Side-chain swaps in a minibinder for a DUF192 domain-containing protein

The starting design is an 85-residue minibinder, and its target is a DUF192 domain-containing protein from Acetobacteraceae.

Target sequence: MTAVLGGAATSVVPVQAQETITKAQAELPTSSLVIRTKDGQAHHFTVELAKTPREQEVGEMFRTSLPKDRGMLFLWPHPQVSDMWMRNTLVPLDIVFIDATNHVHAIVENAVPRSEAILSSQGEVANTLELAGGVTAELGIQVGDEVSGASLKR

Starting design: MTIKEKFLEIAIKKGEEIEFQFKHKGFSNYADATPENRDEMLNDIKLTLSDFPGIKLFMRYEGNVYKFESKEEFDELYELYLKLK

Predicted structure:
Amino acid sequence: MTAVLGGAATSVVPVQAQETITKAQAELPTSSLVIRTKDGQAHHFTVELAKTPREQEVGEMFRTSLPKDRGMLFLWPHPQVSDMWMRNTLVPLDIVFIDATNHVHAIVENAVPRSEAILSSQGEVANTLELAGGVTAELGIQVGDEVSGASLKR
Amino acid sequence: MTIKEKFLEIAIKKGEEIEFQFKHKGFSNYADATPENRDEMLNDIKLTLSDFPGIKLFMRYEGNVYKFESKEEFDELYELYLKLK
């Protein structure tokens, strides 16, 4: 005689609000950006400009690669504490926080893919820049280095 | 006054800038809806809330903070704004 599991009503646990995003955003308009290191060398990047709320919320999510001379520049409307995370982010990133005088404020090197830990600038910044993981160490980019580009406020 | 009435007072009657705040698990991002970008900005916010339904949205104006209780509340405000602008 086969035991039949009773037909007791099972409560359906309400599904919490879930993200609907499943793919990377299309390439955003780009701009040239330069970071000058203390040895005087200029390091050039082509960065996508994330300007709108959606562009900034999606960021680099679901991107499967990021070339070492590419990145994404987040343009904040005014100086603010920038809190970032690696949710839905598949590649390691260097997160470069840039203050209102266009100098590197702080760097998070090799942020861990998929981590939901909050990575904070810990002070007000005007922009945040995401680069390929390890690039800042490779190029010797440090806190205090000058950042320039047509998209940066003066 | 409701958040939608307050928004319409600021955006339509006064024609002034409004700052929006997005909160995830205790961190925030900000966006300014200016007279020049307001149409595009509000549409972008609508899309943001559709893609990231766990985001909490706030409107900030002159030191006051107003919380949208749901995406539906924002959507009603947006549709009314489009009719009245």

The binder lays its second helix and the following loop along target residues T52 to M61, a mostly helical stretch, with the loop also reaching target A17 to I21. Two binder strands meet the same stretch and extend toward the target loop carrying W76, H78 and W85. All structures here are computed, and every outcome is judged from a predicted interface rather than measured. Each trial is compared with its parent, the best design up to that point.

1. F52S replaces a loop phenylalanine that rests against target E19, I21, E57, V58 and M61. The predicted effect on affinity is strongly detrimental. No reliable binding pose emerges, probably because a small, polar serine cannot cover the surface that the ring buries.

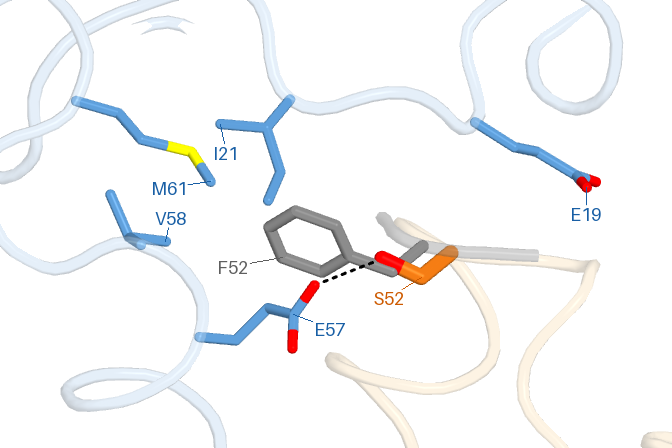
F52S beside target E19, I21, E57, V58 and M61, with the old side chain gray, the new one orange and target residues blue. Here and below, any dashes link polar atoms that lie close in one sampled model; the text follows the consensus of the predictions, so the two can differ.

2. D32E+M41K changes a strand aspartate that grazes target P77 and H78, and a helix methionine that packs against target P53. After these swaps, the predicted affinity is much lower, and the binder has no dependable placement. A charge beside the nonpolar proline ring is a plausible cause, though the two effects cannot be separated.

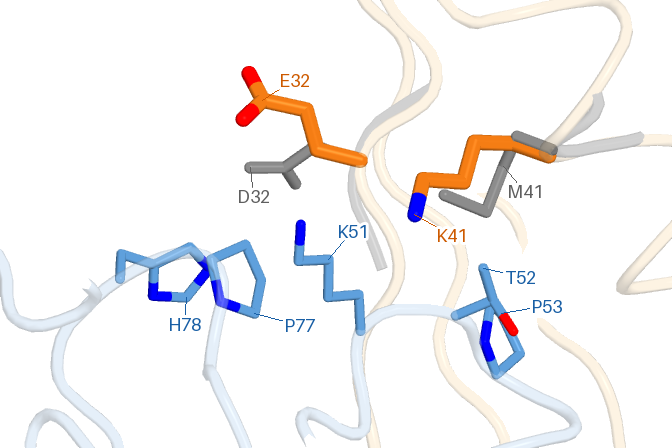
D32E+M41K, laid onto the parent's pose, near target T52, P53, P77 and H78.

3. E19D+F52M shortens a strand glutamate that hydrogen-bonds to target H78 and replaces the ring lying on target I21, V58 and M61. Carrying both, the binder forms a modelled interaction far weaker than the parent's, with no clear pose. Aspartate may fall short of the histidine, or flexible methionine may substitute poorly for a flat ring.

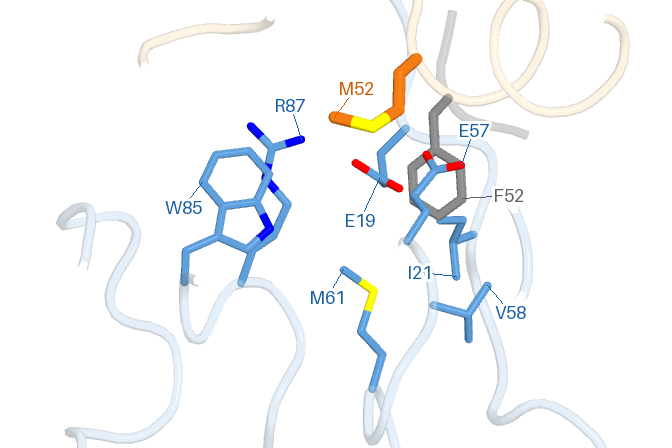
F52M among target E19, I21, E57, V58 and M61.

4. D44K reverses the charge of an aspartate in the second helix, which hydrogen-bonds to target T52 and the backbone of target R54. Predicted affinity decreases sharply relative to the parent, and the variant finds no convincing pose. A short carboxylate is well suited to the exposed backbone NH groups at the start of a helix, and lysine probably forfeits this capping of the target.

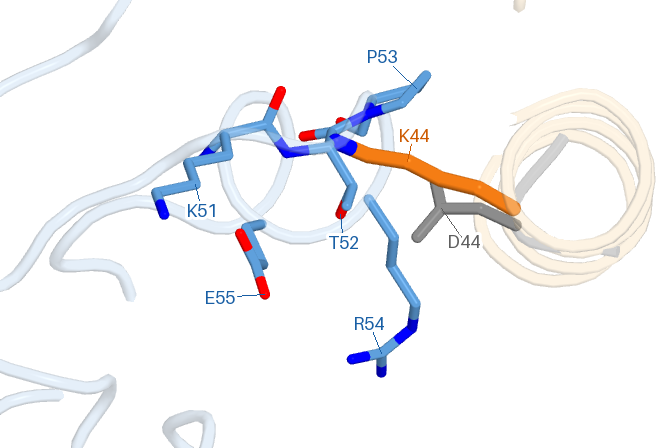
D44K, laid onto the parent's pose, near target T52, P53 and R54.

5. F22L exchanges a ring on the first strand, in contact with target P53, for a smaller branched side chain. Carrying F22L, the modelled complex appears more stable than the parent. Leucine touches the same proline, so the contacts alone do not explain the gain, though it may fit the space more comfortably. The swap is carried forward.

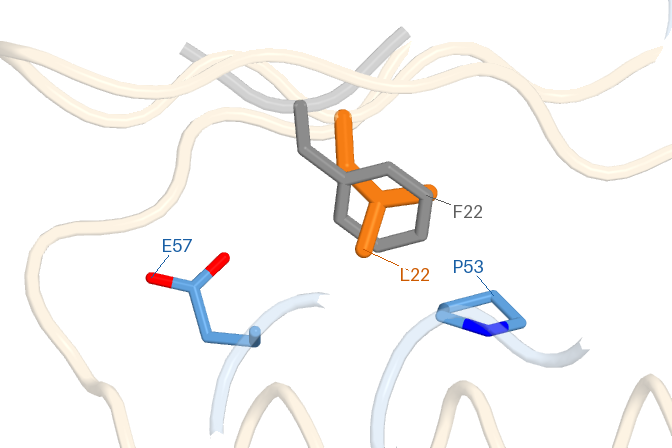
F22L beside target P53 and E57.

6. K25G+L80E alters a loop lysine that only brushes target W85 in this parent, and a third-helix leucine with no lasting target contact. The pair appears to improve predicted binding. Glycine also brushes target W85, glutamate makes no lasting contact, and binder N29 loses its packing against target W76. Glycine might ease the turn between the strands, but the contacts offer no explanation and neither swap can be credited alone. Both join F22L in the parent.

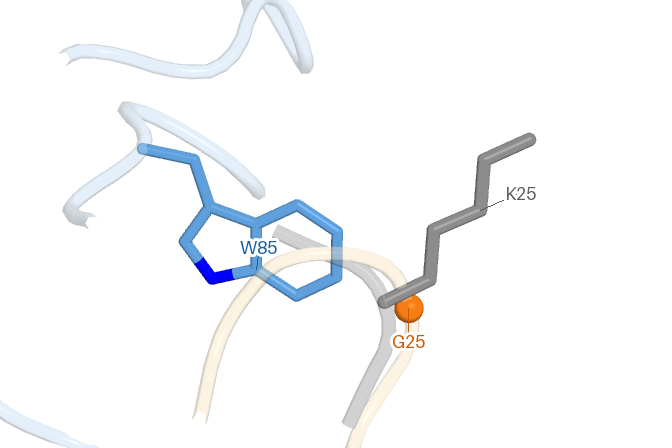
K25G beside target W85.

7. N29A trims an asparagine on the second strand that lightly touches target P53, Q56 and W76. The expected effect on affinity is beneficial. Alanine settles against target P53, while neighboring binder Y30 gains a backbone hydrogen bond to target Q56 and packing against target W76. Removing a poorly engaged amide seems to let the strand sit closer. The parent now carries F22L+K25G+N29A+L80E.

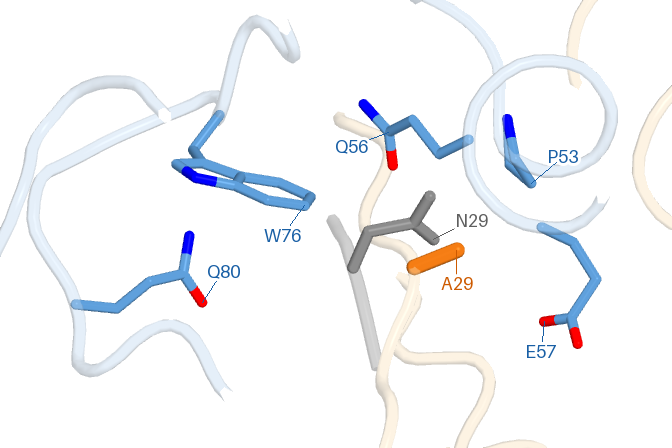
N29A among target P53, Q56, E57, W76 and Q80.

8. D44W+D51N removes two charges from the second helix: binder D44 bonds to target T52 and the R54 backbone, and binder D51 forms a salt bridge with that arginine. After these swaps, the computed affinity is far lower, and no trustworthy pose remains. Bulky tryptophan cannot supply the carboxylate's bonds and, given trial 4, is the likelier cause, although D51N may contribute.

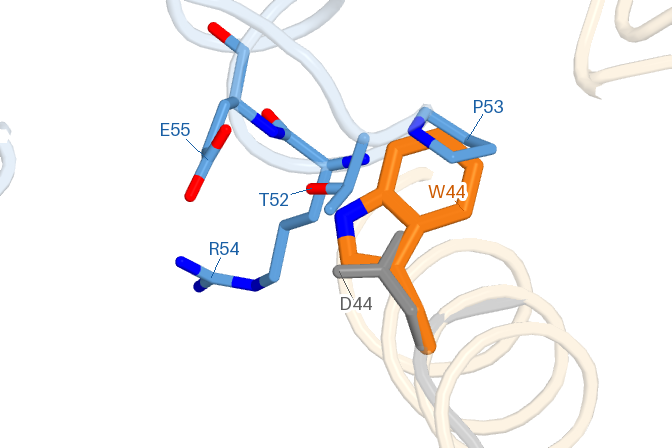
D44W, laid onto the parent's pose, near target T52, P53, R54 and E55.

9. S50K replaces a serine in the second helix that has no consistent contact with the target. Carrying S50K, the binder forms a predicted interaction that roughly matches the parent's. Lysine finds no steady partner either, presumably because it faces solvent. The swap is not kept.

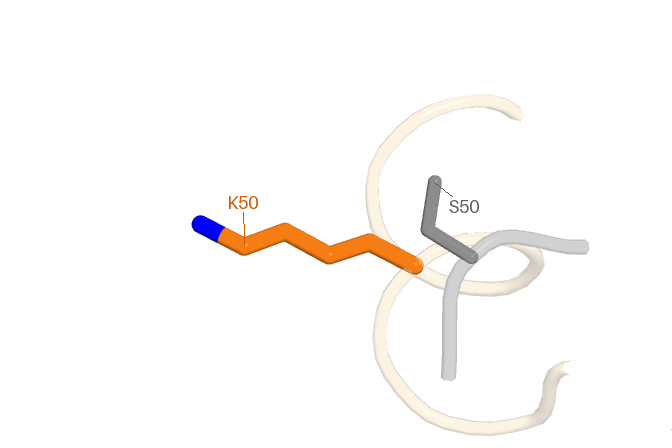
S50K, with no target residue close enough to be drawn.

10. F27Y adds a hydroxyl to a second-strand ring that now lies against target Q56, E57, M84 and W85. Modelled affinity decreases relative to the parent. Tyrosine retains only target E57 and W85, and the contacts gained in trial 7 disappear, although binder Y30 picks up target H78. Accommodating the hydroxyl may shift the strand.

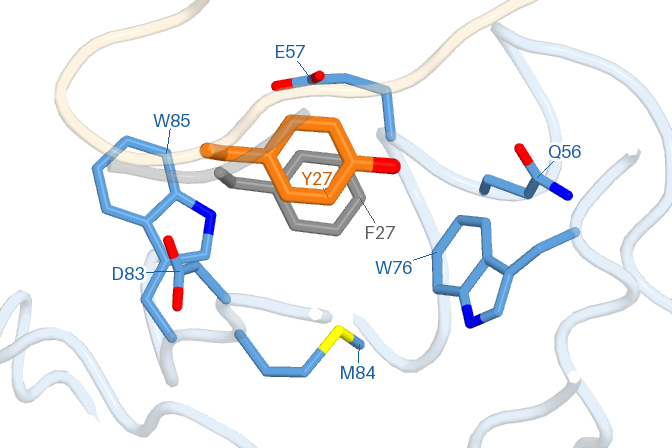
F27Y among target Q56, E57, M84 and W85.

11. D44E+E79R lengthens the aspartate bonded to target T52 and R54, and reverses a third-helix charge that has no steady target partner. With this pair, the predicted complex appears much less stable than the parent. Binder E44 still bonds to target T52 but loses target R54, including the backbone hydrogen bond, while binder R79 stays unengaged. This suggests that the right charge is insufficient at the wrong length, though an effect of E79R cannot be excluded.

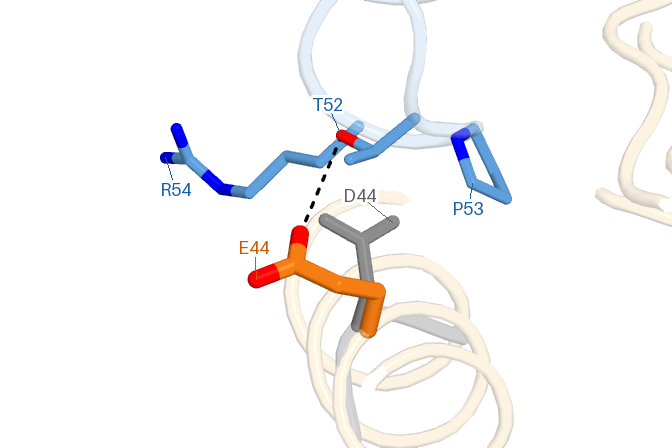
D44E beside target T52, P53 and R54.

12. D44R puts a long, positive side chain in place of the same aspartate at target T52 and R54. It appears to impair predicted binding severely, leaving the pose uncertain. Like lysine, arginine donates hydrogen bonds where the target backbone probably needs an acceptor, and it may also repel target R54.

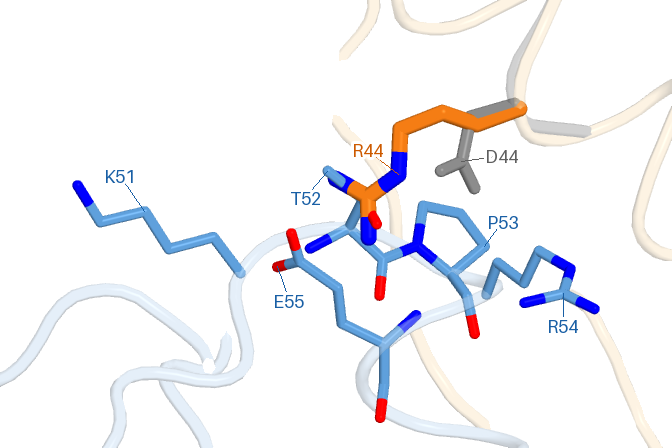
D44R, laid onto the parent's pose, near target K51, T52, P53 and R54.

13. P53K replaces the binder's own loop proline, which sits against target Q18 and E19. The predicted effect on affinity is detrimental. Lysine merely skims target Q18, and binder I55 loses contact with target E57, although binder H24 gains a hydrogen bond to target R87. Proline's rigidity probably helps hold this loop in its binding shape.

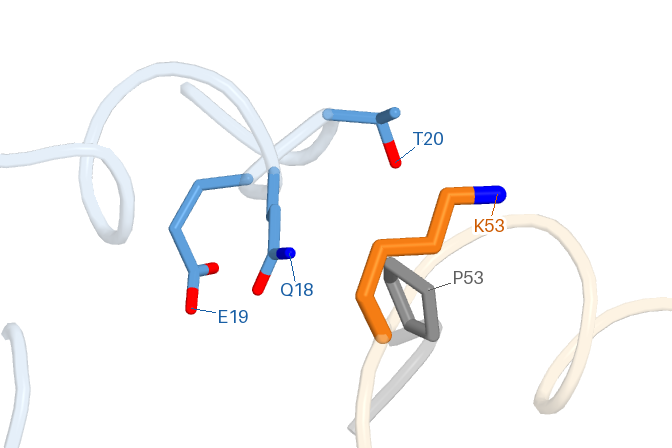
Binder P53K beside target Q18, E19 and T20.

14. F27P exchanges the strand ring touching target Q56, E57, M84 and W85 for proline. After F27P, the expected affinity is lower. Proline keeps target M84 and W85 but trades Q56 and E57 for D83 and I118. Binder H24 gains a hydrogen bond to target R87, while binder E19 loses its bond to target H78. Together with trial 10, this suggests that phenylalanine is better at spanning the target's helix and loop.

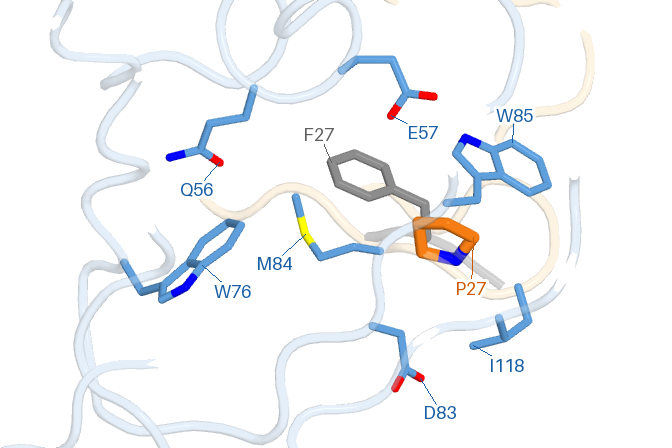
F27P among target Q56, E57, D83, M84, W85 and I118.

15. I55K places a positive charge where a loop isoleucine leans on target E57. Carrying I55K, the binder forms a computed interaction much weaker than the parent's. Lysine does make a salt bridge with target E57, and binder D44 gains contact with target P53. However, binder H24 loses its hydrogen bond and packing with that glutamate, and binder M41 leaves target P53. The new ion pair apparently displaces more valuable interactions.

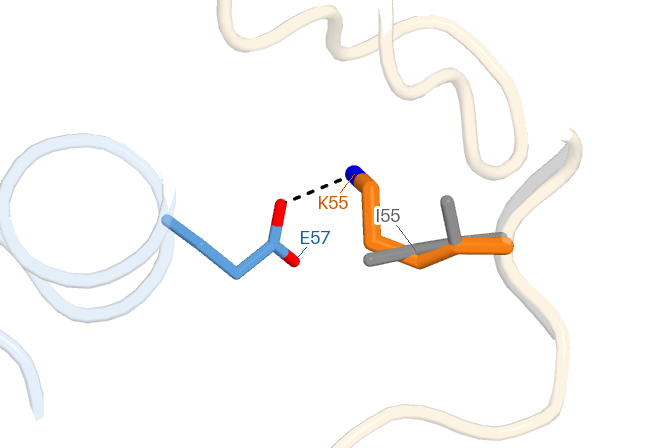
I55K beside target E57.

16. D44Y substitutes an aromatic ring for the aspartate that bonds to target T52 and the R54 backbone. Predicted affinity falls steeply relative to the parent, and no pose can be assigned with confidence. Tyrosine can form hydrogen bonds, but its hydroxyl probably lies too far out to cap the target helix.

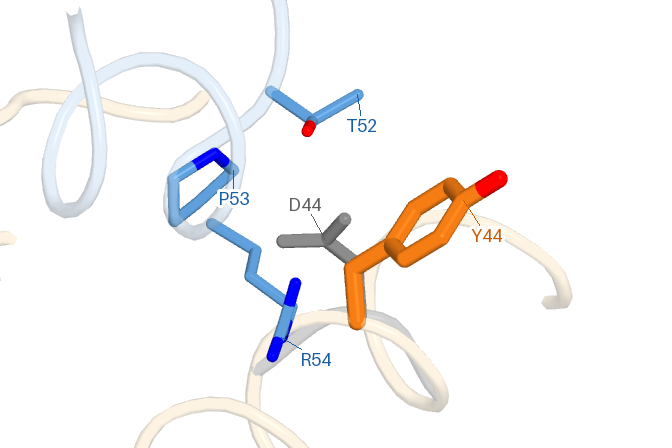
D44Y, laid onto the parent's pose, near target T52, P53 and R54.

17. G25A+D44G adds a methyl group to the loop glycine grazing target W85 and deletes the side chain bonded to target T52 and R54. With both swaps, the modelled complex appears far less stable than the parent and lacks a settled pose. Glycine adds no bulk, so the missing aspartate bonds are a likely explanation, although alanine could also strain the turn.

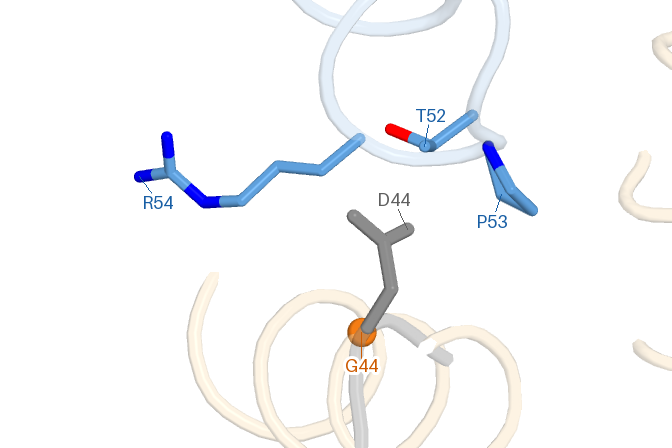
D44G, laid onto the parent's pose, near target T52, P53 and R54.

18. D51L replaces the helix aspartate that pairs with target R54. It appears to have essentially no effect on predicted binding. Leucine packs against that arginine and makes a backbone-to-backbone hydrogen bond with target T20. Binder D44 takes up a salt bridge with target R54, and binder A29 reaches target E57. Meanwhile, binder E19 loses its bond to target H78, and binder H24 its packing against target E57. Gains and losses seem to cancel, and the parent is retained.

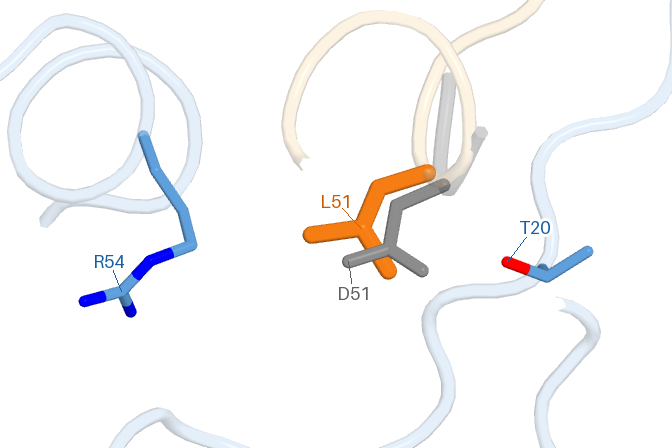
D51L beside target T20 and R54.

The best design overall is therefore F22L+K25G+N29A+L80E, from trial 7. Its interface is modelled with confidence, and it is predicted to bind far better than the starting design.

Final design: MTIKEKFLEIAIKKGEEIEFQLKHGGFSAYADATPENRDEMLNDIKLTLSDFPGIKLFMRYEGNVYKFESKEEFDELYEEYLKLK

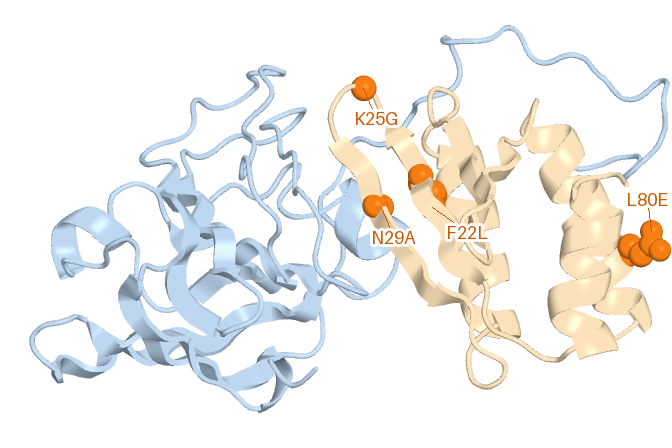
The whole final complex, with the target pale blue, the binder pale orange and the side chains that differ from the start as orange spheres.

Against this target, the predictions most consistently favor aspartate at binder position 44, where it bonds to target T52 and the R54 backbone. Lysine, arginine and tyrosine each carry a large predicted cost, as do paired swaps containing glutamate, tryptophan or glycine. The predictions also favor phenylalanine at binder 52, against target I21 and V58, and at binder 27, between target Q56 and W85. In the binder's loop, proline 53 and isoleucine 55 are both preferred to lysine, and keeping the isoleucine leaves target E57 available to binder H24.

Around target P53, the favored surface is nonpolar and modest in size, with binder L22 and A29 joining A31 and M41. Binder G25 and E80 are supported only as a pair, while position 50 tolerates lysine and position 51 tolerates leucine. The predictions argue against disturbing the helix cap, replacing the phenylalanines at 27 and 52, or introducing lysine at nonpolar contacts, even where it can form a salt bridge.